Mutating a nanobody against Moraxella YopX

The target was the YopX protein from Moraxella: MNAISVYYDGWQMDCCGEPFKIGDMVQWDCVKSNNDFLVQADYHYEAHDDADLVIAGKVIEIYGINCQYEKRDNGVLYPISYHKTSIPQAKEFMSDEVAESGFLVVLNDVAIK

The starting nanobody, numbered sequentially along its chain, was: QVQLVETGGGLVQAGGSLRLSCVASGGTSSIVRMGWFRQAPGKERDFVAGIIRFDGSTYYQDSVKGRFTISRDNAKNTVYLQMNSLKPEDTAVYYCKARAVVDVSSYTLYSVWGRGTLVTVSS

This is the structural model for those sequences.
């Protein structure tokens, strides 16, 4: 019943992630999302910093996320919108095509520790 | 178009340190993220560390976490990789990569790689 969403940055997949596909059981160190992040998700995967919690669940949907950017007054490009593409698997080196920013992953059968 | 040049590679004893630099030029305001990859002889290219421009978020391969630090000098359009406690397993050609928009008004992005700098860690 209570599916949750996790944003998984593409560099985390490239650095430290194990590939996963729809139907897999995963166990991830995560932090709660905040309002400042464009891609709305319940949690963010966080392999290397102060993770708040561990989320276990079954992968039921995977989206590749491509952001669109706009230059702000400070001269820096900020993501302002995104497109998501349904994909069967997330793995390293997908950033140039389908998952420029990362992955939005939907889990069910969730246990949070 | 963005161009990247890495410097700072060399020969170092195990336990030593090196600092790599990646200087970006040509449309550098178009860069949204930069990172370091490495390729050891006979191996696939592997992610080492990355930094996202707009929020400063950093990412590290597990094997280098705590030993390597990525940082950015916005004034110099340079990204650094400080490598401490080097091990022979760190021997590789280190590549800088940037992800950039085609131009500041564009929603189309591209990746660019530097030519690499060799790091050799002797035992």
């Amino acid at each position: 019943m209570n599916a949750i969403s996790v944003y998984y940055d593409g560099w985390q997949m490239d650095c430290c992630g194990e590939p996963f596909k729809i139907g897999d059981m995963v166990q991830w160190d995560c932090v709660k999302s905040n309002n400042d992040f464009l891609v709305q998700a319940d949690y963010h995967y966080e392999a290397h910093d102060d993770a708040d919690l561990v989320i276990a669940g079954k992968v039921i949907e995977i989206y590749g996320i491509n952001c669109q950017y706009e230059k702000r007054d400070n001269g820096v490009l900020y993501p302002i919108s995104y497109h998501k593409t349904s994909i069967p698997q997330a793995k390293e080196f997908m950033s140039d095509e389908v998952a420029e920013s990362g992955f939005l992953v939907v889990l069910n059968d969730v246990a949070i520790k | 178009q963005v161009q990247l040049v890495e410097t700072g590679g060399g020969l170092v004893q195990a336990g030593g340190s090196l600092r790599l630099s990646c200087v970006a030029s040509g449309g550098t305001s178009s860069i949204v993220r930069m990172g370091w990859f490495r390729q050891a002889p006979g191996k696939e290219r592997d992610f080492v560390a990355g930094i996202i421009r707009f929020d400063g978020s950093t990412y590290y391969q597990d094997s280098v976490k705590g030993r390597f630090t990525i940082s950015r000098d916005n004034a110099k359009n340079t990204v650094y990789l400080q490598m401490n406690s080097l091990k022979p397993e760190d021997t590789a050609v280190y590549y800088c990569k940037a992800r950039a928009v085609v131009d500041v008004s564009s929603y189309t992005l591209y990746s660019v790689w530097g030519r690499g700098t060799l790091v050799t860690v002797s035992s």

All structures and effects described here were computed, and none was measured by experiment.

Mutant 1. With S29Y+S111E, the binder's predicted hold on the target loosened. In CDR1, S29 had only grazed the target's K71, G75 and L77, while S111 in CDR3 had hydrogen-bonded to the target's D96. The mutant could not be placed reliably, but a glutamate facing that aspartate may have replaced a hydrogen bond with repulsion.

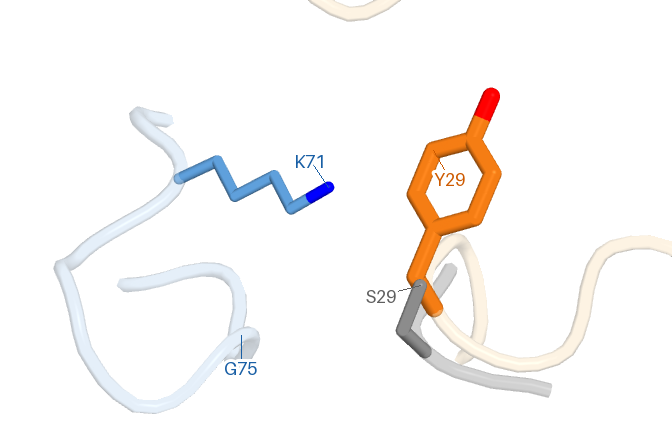
S29Y near target K71 and G75, with the old side chain gray, the new one orange and target residues blue. The close-ups each come from a single predicted structure, whose polar contacts are dashed; the description keeps to bonds found in a majority of the models.

Mutant 2. Put simply, R33Y+R99G was predicted to make the binder stick far less tightly. R33 in CDR1 had formed a salt bridge with target D9 and leaned against W11. R99 in CDR3 had paired with target D96 and bonded to the backbone of S95. No trustworthy pose emerged, though stripping positive charges from an acidic interface is a plausible cause.

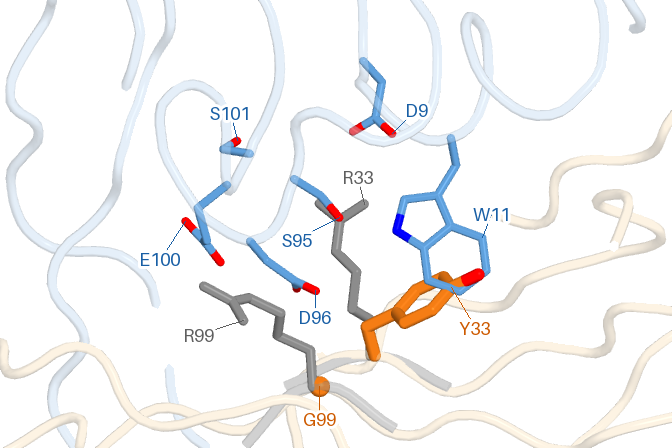
R33Y+R99G with target D9, W11, S95, D96, E100 and S101.

Mutant 3. The predicted affinity of V101P+V104L+S105T, set against the starting design, came out ahead. Within CDR3, P101 kept the valine's contacts with target Y69 and L77, and T105 just reached Q68. Where V104 had brushed target L77, the longer leucine rested against it, and its backbone bonded to Q68. Backbone atoms also featured in new hydrogen bonds from binder Y107 to target N66 and from binder R33 to target S101. Proline may have steadied the loop along the target's strand, although no mutation could be credited alone. This became the best design so far.

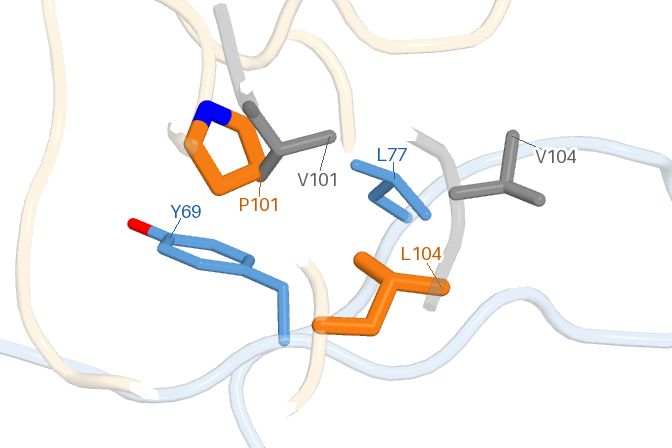
V101P and V104L beside target Y69 and L77.

Mutant 4. The binder next carried V32L+Y110T, and its computed affinity fell far below that of the best design so far. V32 in CDR1 had nestled against target Y69 and L77, whereas Y110 in CDR3 had made no lasting contact. With no dependable pose, one could only suspect that leucine crowded the site or that the tyrosine had supported the loop.

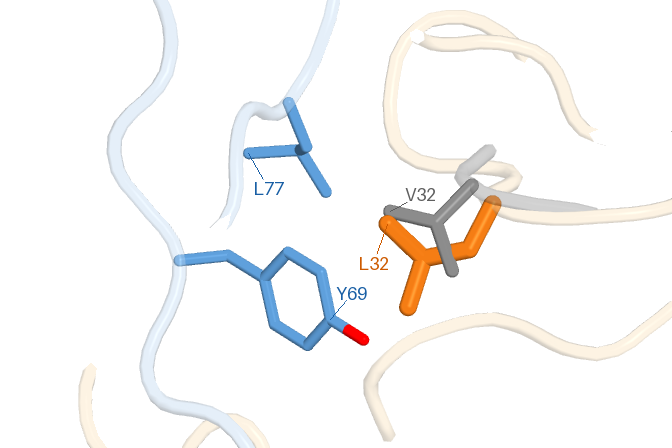
V32L beside target Y69 and L77.

Mutant 5. With F54I+L109Y, the modelled hold loosened greatly. In CDR2, F54 had lain against target Y78 and P79, and isoleucine exchanged P79 for V76. In CDR3, L109 had touched target E100, and tyrosine added N66, Y69 and a hydrogen bond to the C67 backbone. However, binder R99 lost its salt bridge to D96, and binder Q61 its bond to the C15 backbone. The local gains may have come at the cost of the wider fit.

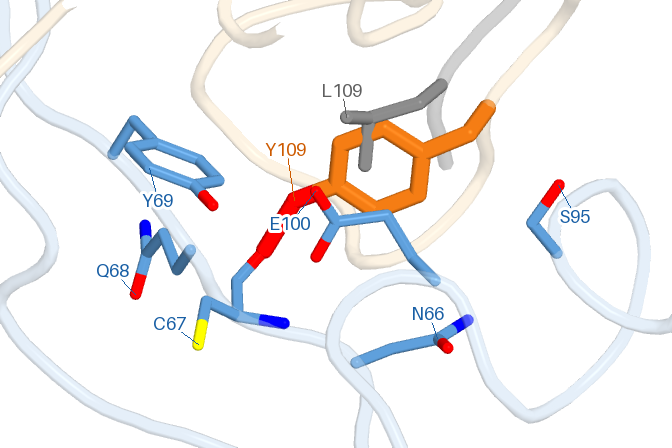
L109Y with target N66, C67, Q68, Y69, S95 and E100.

Mutant 6. S29G+G35P, both in CDR1, was predicted to make the binder stick much less tightly. S29, which by then hydrogen-bonded to target K71, lost that bond, and P35 lacked the glycine's light touch on target W11. Binder Y59 left target D9 and Q12, and binder Q61 released C15, although the backbone of binder S111 gained a bond to D96. Proline has no backbone NH to donate and may have distorted the strand beneath this face.

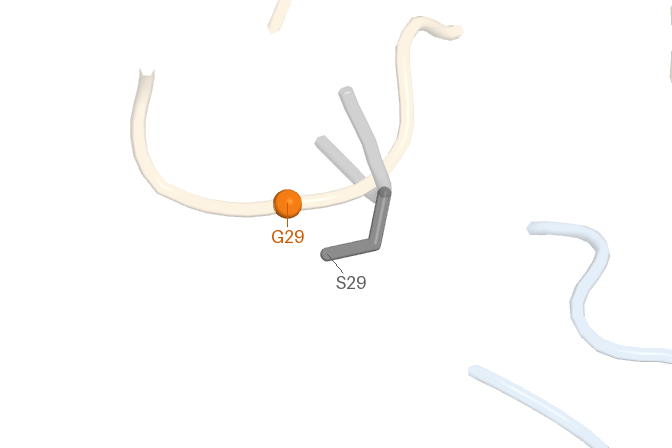
S29G, with no target residue near enough to be drawn.

Mutant 7. The predicted affinity of R33H+Y107L came out far behind the best design so far. Binder R33 had engaged target D9, W11 and S101. Y107 in CDR3 had spread across target N66, C67, Q68, Y82 and H83 and hydrogen-bonded to S81. The mutant's pose was uncertain, but histidine, shorter and mostly neutral, probably made a poor substitute for arginine.

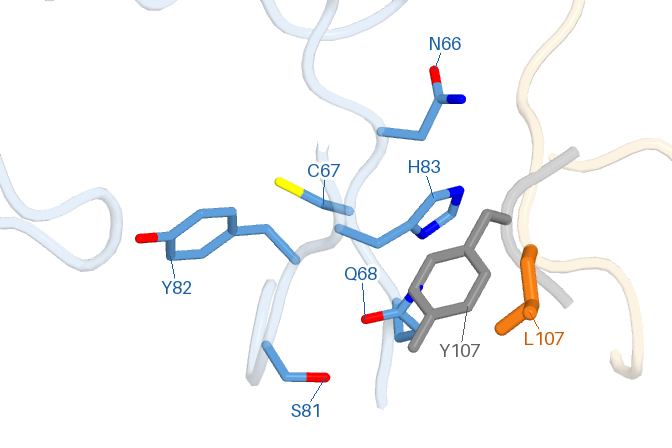
Y107L with target N66, C67, Q68, S81, Y82 and H83.

Mutant 8. For Y107F+L109W, computed affinity decreased relative to the best design so far. F107 retained the tyrosine's packing and backbone bond to target N66, but had no hydroxyl to offer S81. W109 reached beyond target E100 to N66, D96 and A99, and binder F37 met target W11. The contacts did not clearly explain the decline, though tryptophan may have been too bulky here.

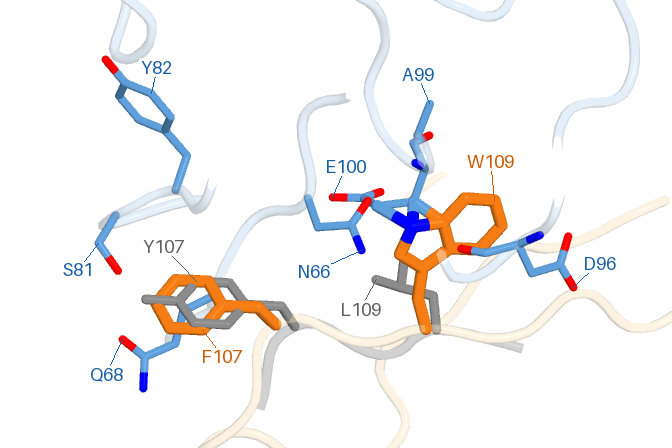
Y107F+L109W with target N66, Q68, S81, Y82, D96, A99 and E100.

Mutant 9. With R33V+L104W, the predicted hold became far looser. Valine could not reproduce the binder's salt bridge to target D9, and tryptophan put a large ring where leucine had fitted against target L77. Either could have been responsible, and no reliable pose was available to decide.

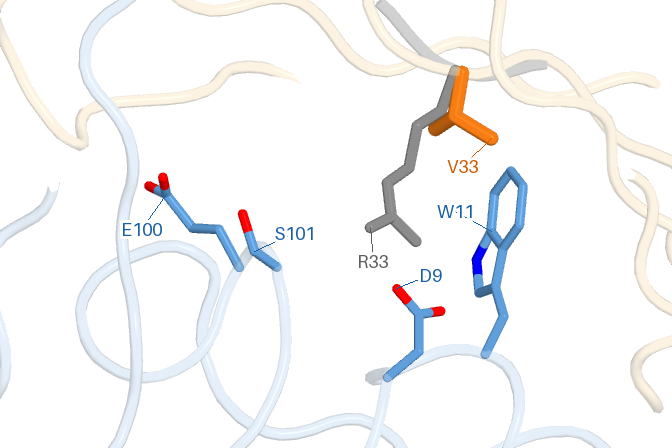
R33V with target D9, W11, E100 and S101.

Mutant 10. Y59L+L104N+L109I was expected to make the binder stick much less tightly. Y59 in CDR2 had covered target D9, W11 and Q12, while the leucines had met target L77 and E100, respectively. The new arrangement was unresolved. Removing a broad ring and placing a polar amide against L77 could both have weakened the packing.

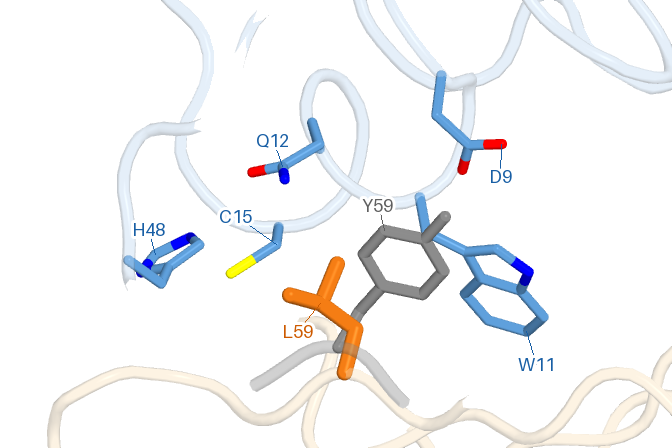
Y59L with target D9, W11, Q12, C15 and H48.

Mutant 11. The modelled affinity of M34L+G50E+Y107S came out far behind the best design so far. L34 in CDR1 lost the methionine's faint contact with target W11, which E50 in CDR2 only skimmed, as glycine had. S107 still touched target N66, but without the backbone bond. Binder R33 also let go of W11 and S101, and binder Y59 of D9. An added glutamate near this acidic face may have unsettled the fit.

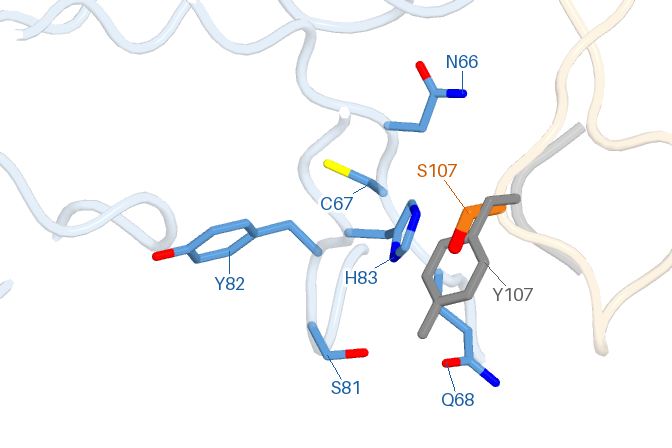
Y107S with target N66, C67, Q68, S81, Y82 and H83.

Mutant 12. With R99S+Y107V in the binder, predicted affinity dropped steeply. R99 had paired with target D96 and bonded to the E100 backbone, whereas serine scarcely reached D96. V107 stayed against target N66, C67, Q68 and H83, but lost Y82 and the bonds to N66 and S81. A new backbone bond from binder S111 to D96 apparently did not compensate.

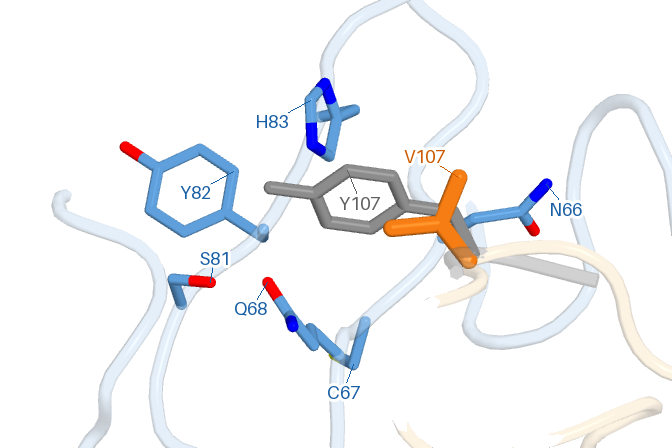
Y107V with target N66, C67, Q68, S81, Y82 and H83.

Mutant 13. With R99T+L109M, the predicted hold tightened. T99 gave up the salt bridge to target D96 and only brushed E100, but binder R33 now paired with E100. M109 kept the leucine's contact with E100 and added target Y69. Arginine at 99 was therefore dispensable in this setting, perhaps because R33 supplied a new charge pair while flexible methionine filled the neighboring space. Both mutations entered the best design so far.

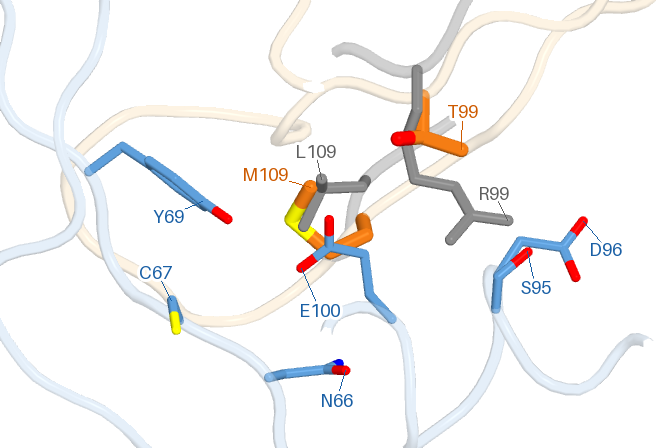
R99T+L109M with target N66, C67, Y69, S95, D96 and E100.

Mutant 14. Put simply, G35K+Y107A was predicted to make the binder stick more tightly. Where G35 had grazed target W11, lysine formed a salt bridge with D14. A107 gave up much of the tyrosine's footprint but kept the backbone bond to target N66 and contact with N66 and Q68. Binder R33 left D9, W11 and S101, while binder Q61 and D62 settled against target C15 and C16, and T99 bonded to E100. The new charge pair and a shifted fit may have outweighed the lost ring. This became the best design so far.

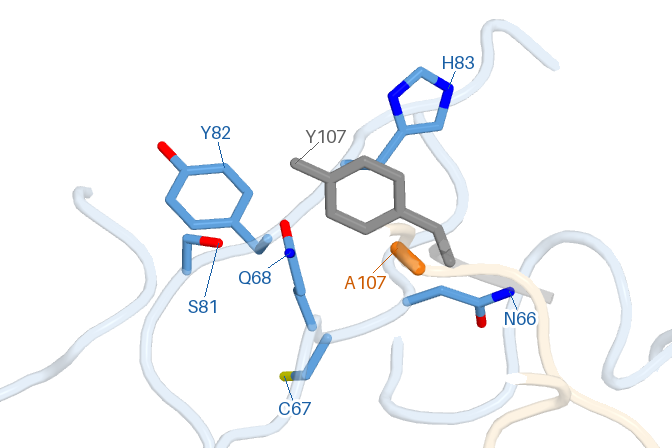
Y107A with target N66, C67, Q68, S81, Y82 and H83.

Mutant 15. The predicted affinity of K35G+L104N came out far behind the best design so far. Restoring glycine removed the salt bridge to target D14. N104 lost the backbone bond to target Q68 and only skimmed Y69 and L77, against which leucine had packed. Binder T99 left E100, and M109 left N66. Binder R33 returned to D9 and W11, and S29 bonded to K71, but these gains seemed too small to replace the lost charge pair and nonpolar contact.

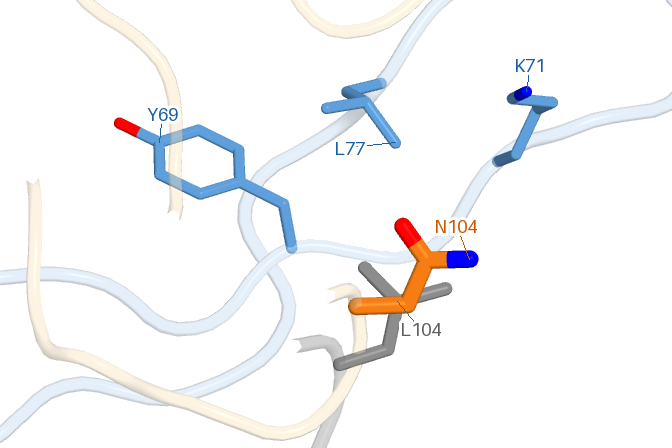
L104N with target Y69, K71 and L77.

Mutant 16. For S29R+R33S, computed affinity fell far below that of the best design so far. R29 remained marginal, near target G75 and L77. S33 could not maintain the salt bridge to target E100, binder T99 lost its bond to E100, and binder P101 slipped off Y69. Positive charge at 29 apparently could not replace that at 33.

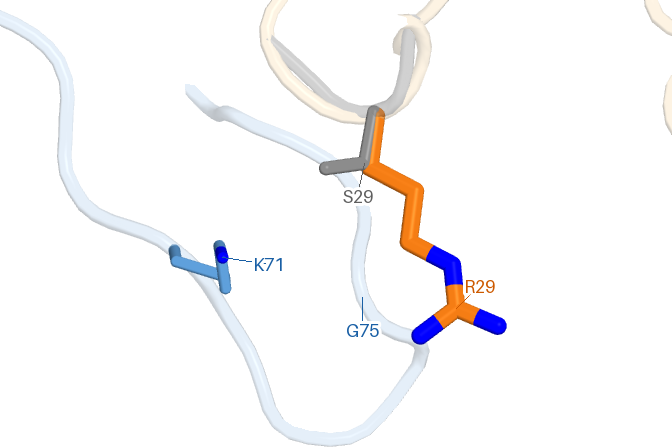
S29R near target K71 and G75.

The best design overall was mutant 14, which carried G35K+R99T+V101P+V104L+S105T+Y107A+L109M and was predicted to bind far better than the start, with a confidently modelled interface.

Its sequence was: QVQLVETGGGLVQAGGSLRLSCVASGGTSSIVRMKWFRQAPGKERDFVAGIIRFDGSTYYQDSVKGRFTISRDNAKNTVYLQMNSLKPEDTAVYYCKATAPVDLTSATMYSVWGRGTLVTVSS

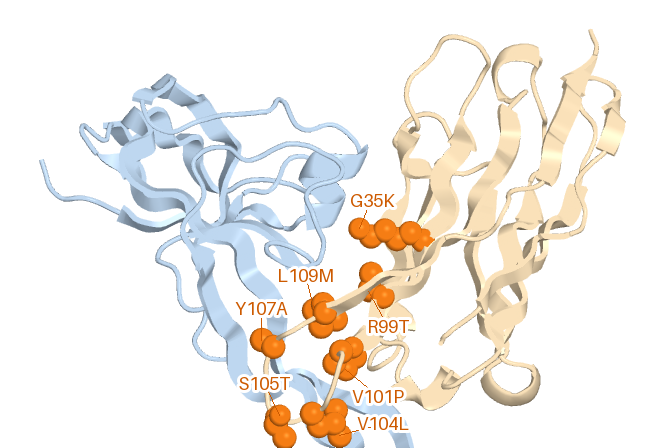
The whole final complex, with the target pale blue, the binder pale orange and side chains that differ from the start as orange spheres.

The predictions favored positive binder side chains facing the target's acids: R33 at E100, K35 at D14 and K97 at D96, supported by hydrogen bonds from T99 and S111. They also favored modest nonpolar side chains around target Y69 and L77, supplied by V32, P101, L104 and M109. Binder positions 104 and 107 held target Q68 and N66 through their backbones, and alanine could serve at 107. The binder's aromatic F54, Y59 and F47 covered target Y78 and P79, W11, and D14 and C15, respectively.

Because mutations always came in groups, the cautions remained inferences. The predictions argued against replacing binder R33, putting large rings at 109, making 104 polar or bulky, placing proline at 35, and adding acids at 50 or 111 against this already acidic target.